Client: My target is a JAB domain-containing protein from Hyphomicrobiales: MTIALVFDVDRTRVRIESGPVALFEAHRQTRFYHREAGGQLFGNVGRTRWTVSHATGPDQRDRRSRFGFRPDRGREQQEIEAYHAHGFDYLGDWHTHPENVPKPSERDLLSIDEIVRRSTHHLPGFLLCIVGRLDFPSGIWLSFHDQDGQVVRGRPLTS

The starting minibinder is: NARIVLFVIFVPADDDKDGKKWLKVRATIVVPDDSDSDEPPEVTVKKLPDGVRVTVNDASVLVPKGAKEASLTLSDGTRATITVTPYEDD

Structure prediction before any mutation:
């Protein structure tokens, strides 16, 4: 049974629902031949809580290798429009790394920073979620990237 | 590919007695690839007695009290879909 993951991110609580968590678990690079997978995060923005209720990907149009993931931009745009029609907003991106405890690469940071600068003038920022090989929460990275270039690492919560 | 800009703002509800009731204003703005400007759209929200006015660049729409959705199309093909829903703090 897959459960939700909850993080404190500064003064905001981010909940990743069990559906997205199950997708992340299904795509962990537990074998040497597994390719990186990734996609987009969707859900709802509250005043003190963000809820990631859906995650997409990988898609056949993506370029994937063991050490790299490059999403197809056309499918990304189609997803954003489709999820908006159902009341869900784009909240950020996820992808996998072939390492036990994941950390964003410089390329990951540049990529999310570009998204934040170009598309988020009316949202405070976006999430970056990276999935490693270990069980959660050790094997998951969450960070929030704001329009000032600030990065806030999410801290997993336990009951 | 078109650019998508997301907007979420909370404005106090008219019947707010304890600072916990809001209107959640969502906008999704789709800017075509062939737009003449790389600048993000300017979005403003103004609460009025008869509803909420949302302005995207130089175009406006009123979302009247009781209405939940509105849309705009600008001359450059930019489209905005706006929703207004009640929201209450936990």
């Amino acid at each position: 049974m897959t459960i939700a993951l909850v993080f404190d991110v500064d003064r905001t609580r981010v909940r990743i629902e069990s559906g997205p968590v199950a997708l992340f678990e299904a795509h962990r690079q537990t074998r040497f031949y597994h390719r990186e997978a990734g996609g987009q995060l969707f859900g709802n923005v509250g005043r003190t809580r963000w809820t990631v209720s859906h995650a997409t990907g990988p898609d056949q149009r993506d370029r994937r290798s063991r050490f790299g993931f490059r999403p197809d931009r056309g499918r990304e745009q189609q997803e954003i429009e489709a999820y908006h029609a159902h009341g869900f907003d784009y909240l950020g991106d996820w992808h996998t790394h072939p390492e036990n405890v994941p950390k964003p690469s410089e390329r990951d940071l540049l990529s999310i920073d570009e998204i934040v600068r170009r598309s988020t003038h009316h949202l405070p920022g976006f999430l970056l979620c990276i999935v490693g090989r270990l069980d959660f929460p050790s094997g998951i990275w969450l960070s929030f990237h704001d329009q000032d270039g600030q990065v806030v690492r999410g801290r997993p919560l336990t009951s | 590919n078109a650019r998508i800009v997301l907007f979420v703002i909370f404005v106090p509800a008219d019947d707010d007695k304890d600072g916990k009731k809001w209107l959640k204003v969502r906008a999704t703005i789709v800017v075509p690839d062939d737009s003449d400007s790389d600048e993000p759209p300017e979005v403003t929200v103004k609460k009025l007695p008869d509803g909420v006015r949302v302005t995207v660049n130089d175009a406006s729409v009123l979302v009247p009290k009781g209405a939940k959705e509105a849309s705009l199309t600008l001359s450059d093909g930019t489209r905005a879909t706006i929703t207004v829903t009640p929201y209450e703090d936990d």

How does it sit?

Consultant: Mainly through its first two strands. On strand 1, binder I4 rests on target I80 and E81, binder L6 on target Y90, L123 and F126, and binder V8 on target V45 and L123. On strand 2, binder R26 and T28 hydrogen-bond to target H84. Binder F10, W22, Y87 and D89 gather around target R47. All structures and binding effects here are computed, not measured.

Client: How would you describe the impact of T to L at position 28?

Consultant: Strongly positive, by prediction. On strand 2, threonine contacts only target H84. Leucine gives up that hydrogen bond but spans I80, E81 and H84 on the target helix, probably burying more nonpolar surface. Binder I4 and L6 also gain backbone hydrogen bonds to target S119 and H121. This becomes the best design so far, the base for each variant until it is beaten.

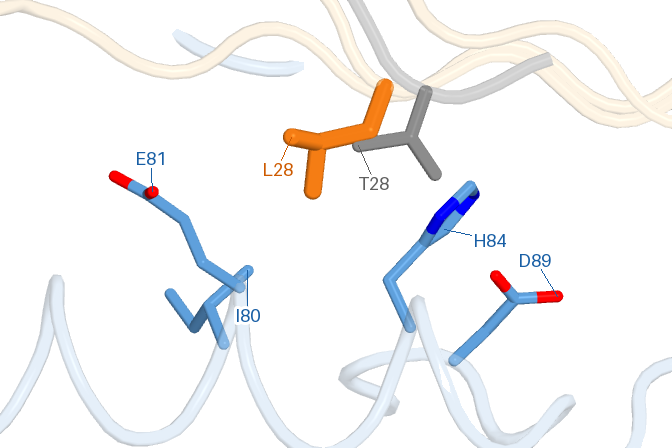
T to L at position 28, with the old side chain gray, the new one orange, and target I80, E81, H84 and D89 blue. Only one of the repeated predictions is pictured each time, with dashes for its possible hydrogen bonds; some don't hold up in repeat predictions, and the text doesn't count them.

Client: Gain, loss or no change from K to A at position 24?

Consultant: A large predicted loss. Lysine reaches from strand 2 to hydrogen-bond with the backbone of target V45. Alanine has neither the length nor the donor group, and makes no lasting contact. The lysine stays.

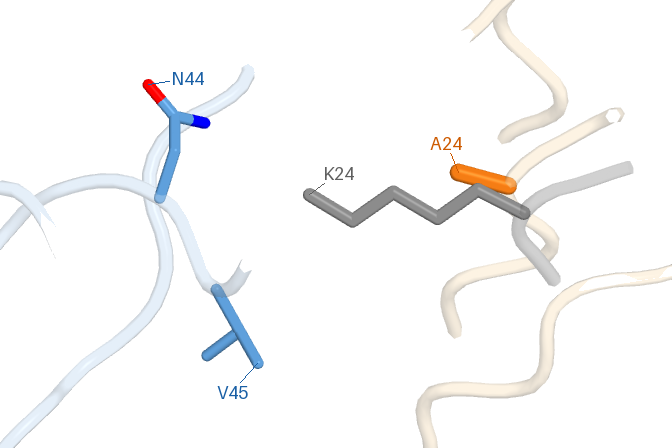
K to A at position 24, beside target N44 and V45.

Client: If the best design so far acquires A to G at position 2 and F to Q at position 7, which way does binding move?

Consultant: Downward, the predictions say. In the opening loop, binder G2 turns a faint contact with target Q77 into a backbone hydrogen bond. Binder Q7 hydrogen-bonds to target H122 but lacks phenylalanine's packing against H121. Backbone bonds from binder I4 and L6 to target S119 disappear, which may be the cost, though neither swap can be blamed alone.

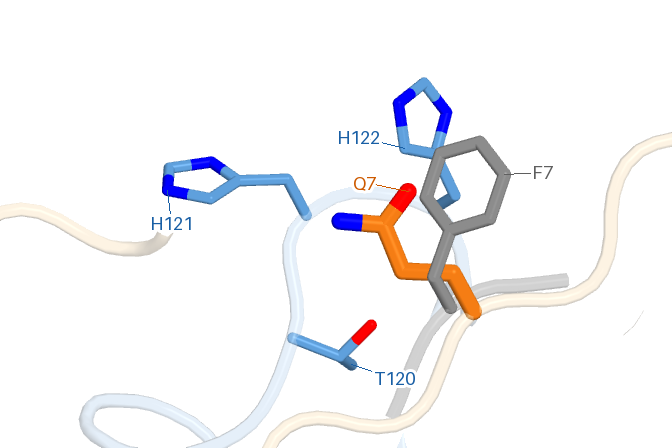
F to Q at position 7, beside target T120, H121 and H122.

Client: Would P to K at position 40 count as affinity-maturing?

Consultant: No, predicted affinity stays about flat. The loop proline only brushes target R117 and T120, while lysine hydrogen-bonds to their backbones and lies against target R118 and T120. The added contacts bring no evident benefit, so proline stays.

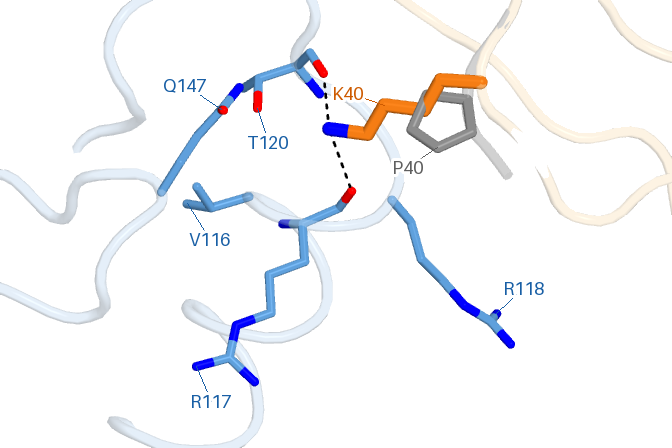
P to K at position 40, near target R117, R118 and T120.

Client: What is the impact of A to D at position 2 with L to T at position 28?

Consultant: Strongly negative, as modelled. Binder D2 trades a light touch on target Q77 for a backbone hydrogen bond to target R73. Binder T28 regains its bond to target H84 but lets go of I80 and E81. Since leucine helps so much on its own, its removal is the likelier cause.

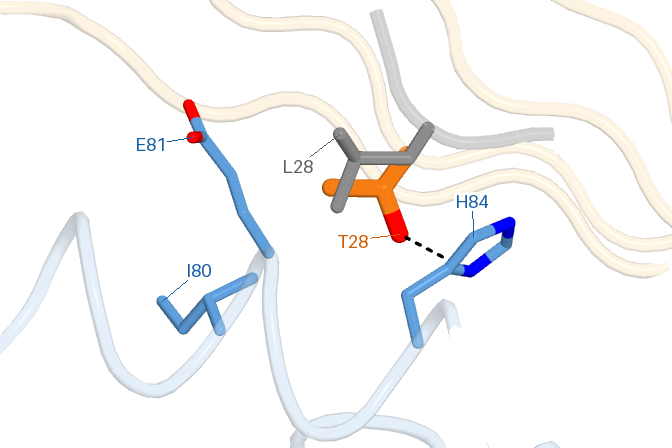
L to T at position 28, facing target I80, E81 and H84.

Client: Gain, loss or no change from L to T at position 28 with E to R at position 42?

Consultant: A large computed loss. Binder E42, in a loop, hardly reaches target H121, and arginine finds no stable partner. Threonine again contacts only target H84, and strand 1 loses contacts with target S119. Both reversions suggest that covering this helix matters more than the hydrogen bond.

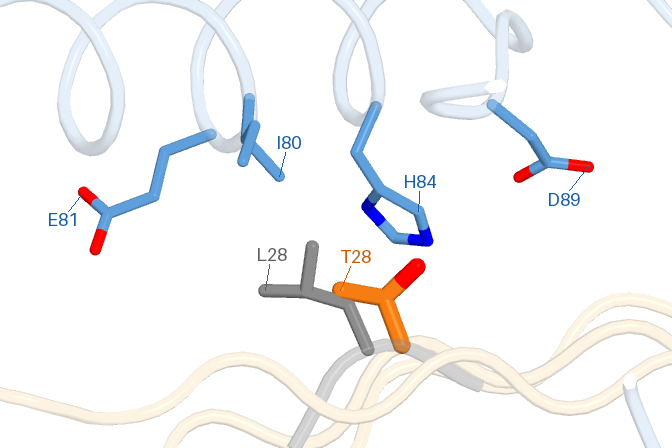
L to T at position 28, with target I80, E81, H84 and D89.

Client: Suppose we make I to L at position 4, F to G at position 7 and W to Y at position 22. Where does binding go?

Consultant: Upward, by prediction. Binder L4 keeps isoleucine's contacts with target Q77, I80 and S119. Binder G7 gives up the ring's packing on target H121 and H122, while binder V43 gains backbone hydrogen bonds to both, perhaps because there is more room. Binder Y22 lies against target R47 as tryptophan does, and adds a hydrogen bond. The credit can't be divided, and all three swaps enter the best design so far.

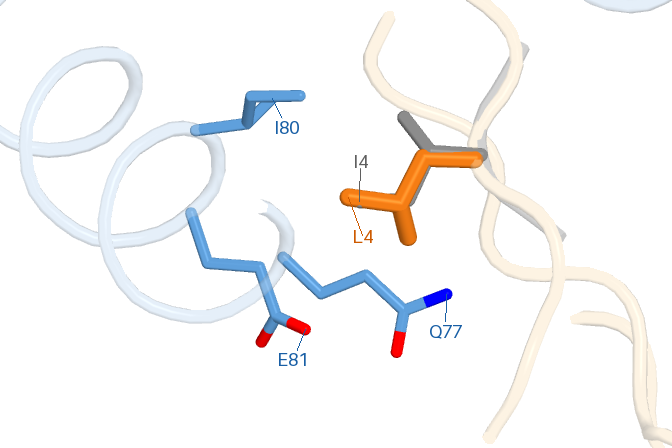
I to L at position 4, beside target Q77, I80 and E81.

Client: Does V to A at position 8 mature affinity?

Consultant: No, it erodes predicted affinity. Valine on strand 1 fits against target V45 and L123, whereas alanine only skims target H121, H122 and L123. A lone methyl group seems too small for this hydrophobic patch.

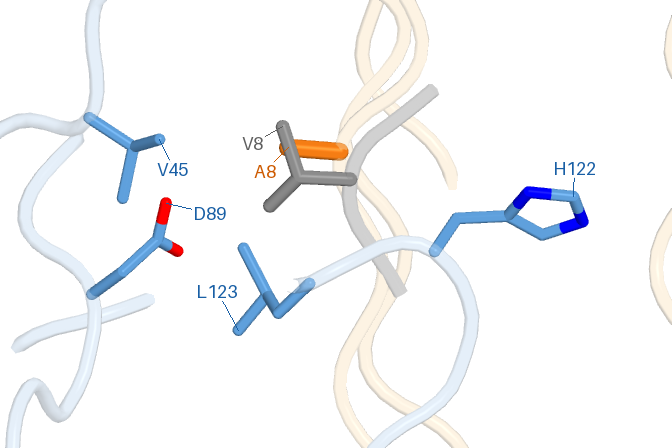
V to A at position 8, near target V45, H122 and L123.

Client: How would you describe the effect of L to I at position 4, T to S at position 81 and Y to E at position 87?

Consultant: Negative, in the predictions. Binder position 4 keeps its partners, and position 81 remains marginal at target H84. On strand 7, binder Y87 covers target G46 and R47 and bonds to the R47 backbone, while glutamate holds nothing, despite a charge that could suit arginine. Binder Y22 and D89 also lose contacts with that arginine. Removing the tyrosine is the likeliest cause, though it isn't isolated.

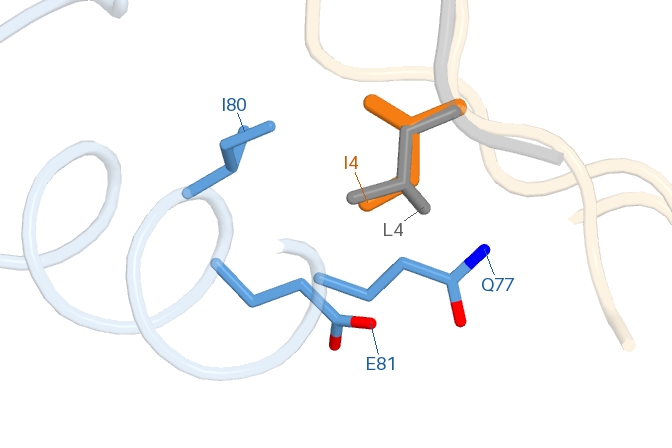
L to I at position 4, beside target Q77, I80 and E81.

Client: Gain, loss or no change from L to R at position 6?

Consultant: A predicted loss. Leucine nestles against target Y90 and F126 while its backbone pairs with target S119 and H121. Arginine keeps Y90 and reaches target I80, but loses F126 and that pairing. A long, charged side chain probably fits poorly here and unsettles the strand.

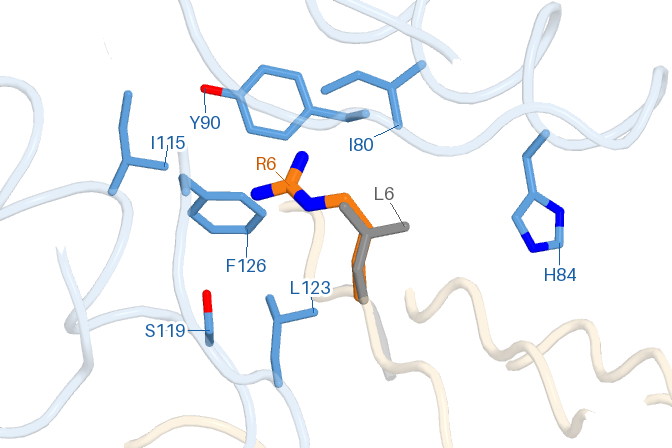
L to R at position 6, among target I80, Y90, S119 and F126.

Client: With L to K at position 4, which direction would binding move?

Consultant: Downward, as computed. Leucine lies against target Q77 and I80 and makes a backbone bond to target S119. Lysine keeps I80, hydrogen-bonds to Q77 and forms a salt bridge with target E81, but drops the S119 bond. The new polar contacts apparently don't repay that loss and the cost of pulling a charge out of water.

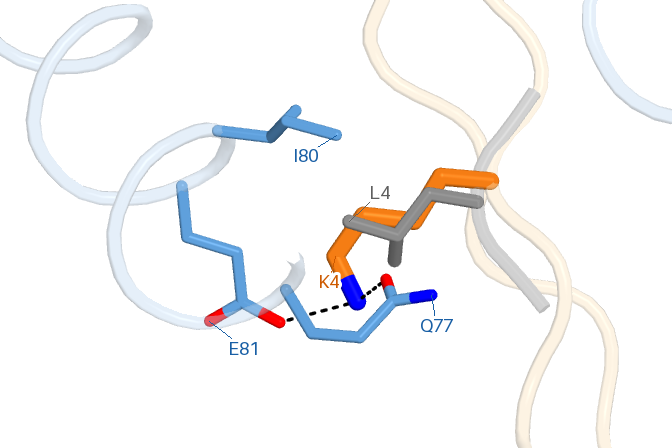
L to K at position 4, beside target Q77, I80 and E81.

Client: Would F to Y at position 10, R to W at position 26 and E to T at position 42 be affinity-maturing?

Consultant: No, predicted affinity falls sharply. Beforehand, binder F10 covers target G46 and R47, binder R26 hydrogen-bonds to target H84 and forms a salt bridge with target D89, and binder E42 grazes target H121. The variant can't be placed reliably on the target, so its contacts are unknown. Losing arginine's polar network is a plausible but unproven cause.

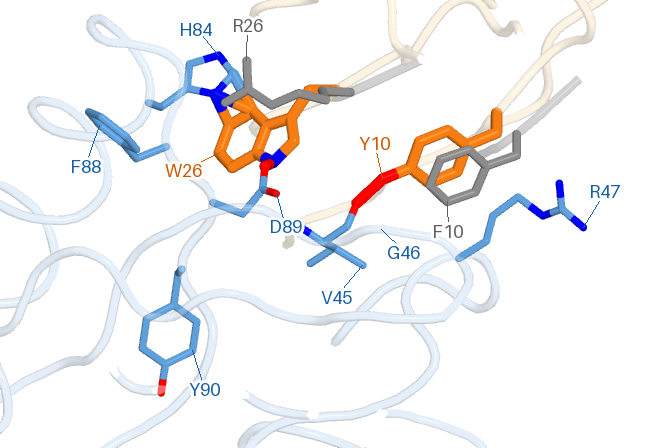
R to W at position 26 and F to Y at position 10, with target G46, R47, H84 and D89.

Client: What is the impact of L to F at position 4 with A to S at position 27?

Consultant: Positive, by prediction. Binder F4 leaves target Q77, keeps I80 and the S119 backbone bond, and now presses against target Y90 and S119. The larger ring may fill this partly aromatic site better. On strand 2, binder S27 hydrogen-bonds to target H121, where alanine merely brushes target H84. Binder L6 also gains target D89 and L123. Either swap may be responsible, and both join the best design so far.

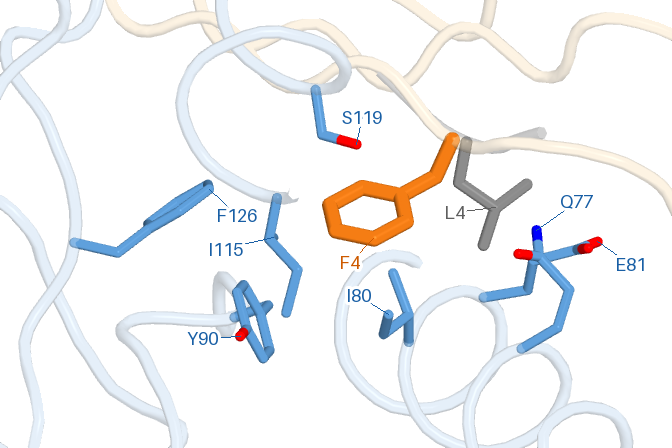
L to F at position 4, among target Q77, I80, Y90 and S119.

Client: Gain, loss or no change from N to D at position 1 and Y to W at position 22?

Consultant: Essentially no predicted change. At the binder's tip, aspartate loosens asparagine's contact with target R73. Tryptophan still lies along target R47, without tyrosine's hydrogen bond, which suggests the aromatic face matters more than that bond. Neither swap is kept.

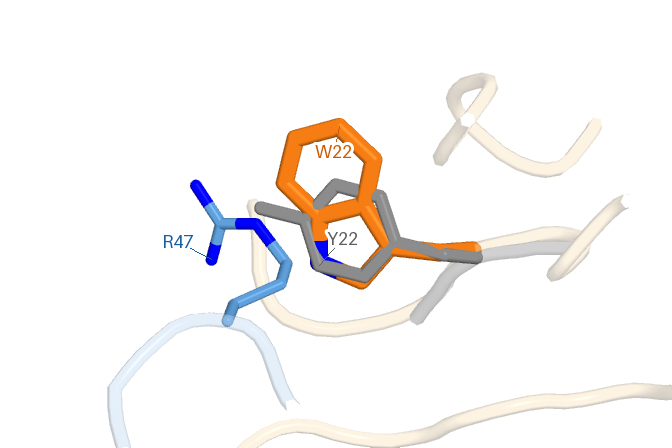
Y to W at position 22, beside target R47.

Client: If the best design so far takes L to Q at position 6 and Y to Q at position 87, where does binding move?

Consultant: It is expected to fall. Binder Q6 preserves the backbone pairing and adds a hydrogen bond to the backbone of target Y90, but loses leucine's contacts with target L123 and F126. Binder Q87 lacks tyrosine's hold on target G46 and R47. Both swaps remove packing, so either could account for it.

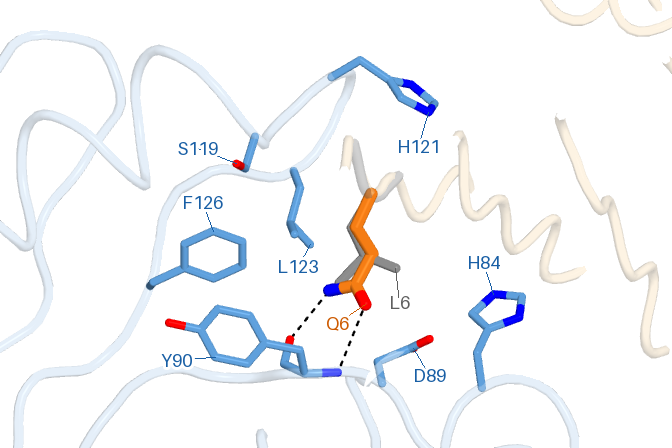
L to Q at position 6, among target D89, Y90, L123 and F126.

Client: Do L to K at position 6 and P to S at position 40 mature affinity?

Consultant: No, modelled affinity declines. Serine, like proline, barely reaches target R117, R118 and T120. Lysine keeps the backbone pairing, hydrogen-bonds to target H84 and forms a salt bridge with target D89, but loses leucine's contact with target Y90. Placing a charge against nonpolar target L123 and F126 is the probable penalty, though the swaps aren't separated.

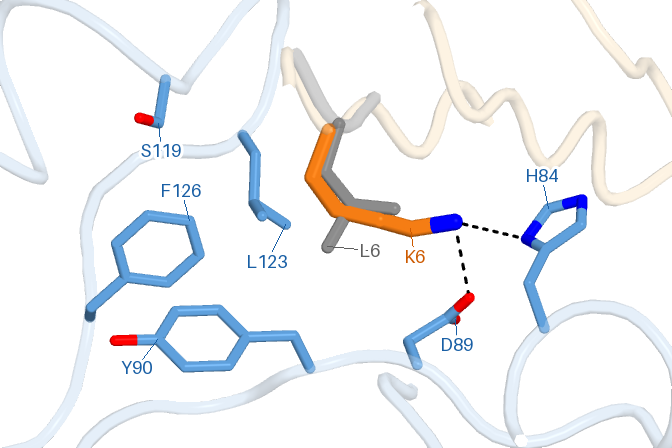
L to K at position 6, among target H84, D89, Y90, L123 and F126.

Client: How would you describe the impact of R to W at position 3, K to S at position 24 and S to H at position 27?

Consultant: Strongly negative, by prediction. Binder W3 rests on target R118, removing a like-charge pairing but also arginine's hydrogen bond to that backbone. Binder H27 exchanges serine's bond to target H121 for packing on target H122. Binder S24 loses the bond to target V45, echoing the alanine variant and making it the main suspect. Binder V5 and D38 lose contacts too, so the other swaps may contribute.

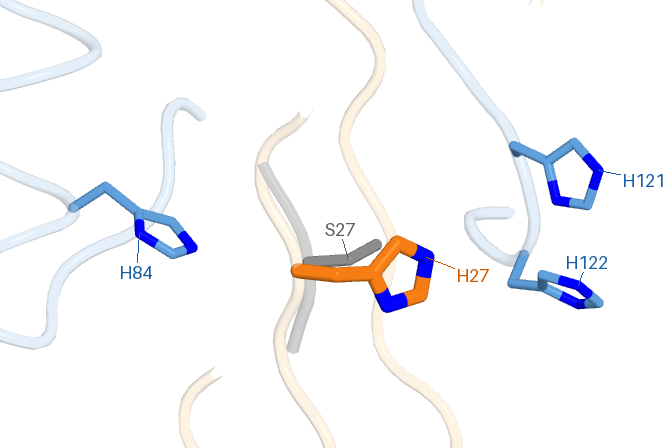
S to H at position 27, near target H84, H121 and H122.

Client: Which design comes out best overall?

Consultant: The one carrying I to F at position 4, F to G at position 7, W to Y at position 22, A to S at position 27 and T to L at position 28. It is predicted to bind far better than the start, with a confidently modelled interface.

Its sequence is: NARFVLGVIFVPADDDKDGKKYLKVRSLIVVPDDSDSDEPPEVTVKKLPDGVRVTVNDASVLVPKGAKEASLTLSDGTRATITVTPYEDD

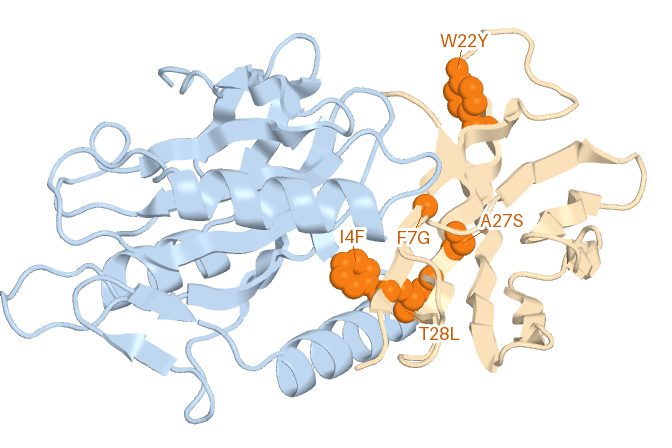
The final complex, with the target pale blue, the binder pale orange and the side chains that differ from the start as orange spheres.

Client: So what does this target want from a binder?

Consultant: The predictions favor a hydrophobic center: leucine at binder position 28 across target I80, E81 and H84, leucine at 6 against target Y90, L123 and F126, valine at 8 against target V45 and L123, and a large nonpolar residue such as phenylalanine at 4. They also favor keeping strand 1's backbone bonded to target S119 and H121.

Around that center, they favor lysine at binder position 24 for the target V45 backbone. With less certainty, because those swaps come in groups, they favor arginine at 26 for target H84 and D89, aromatic rings at 22 and 87 around target R47, and small residues at 7 and 27.

They argue against shortening binder positions 8 or 24, returning to threonine at 28, or putting a positive charge at 4 or 6, even when it offers a new salt bridge.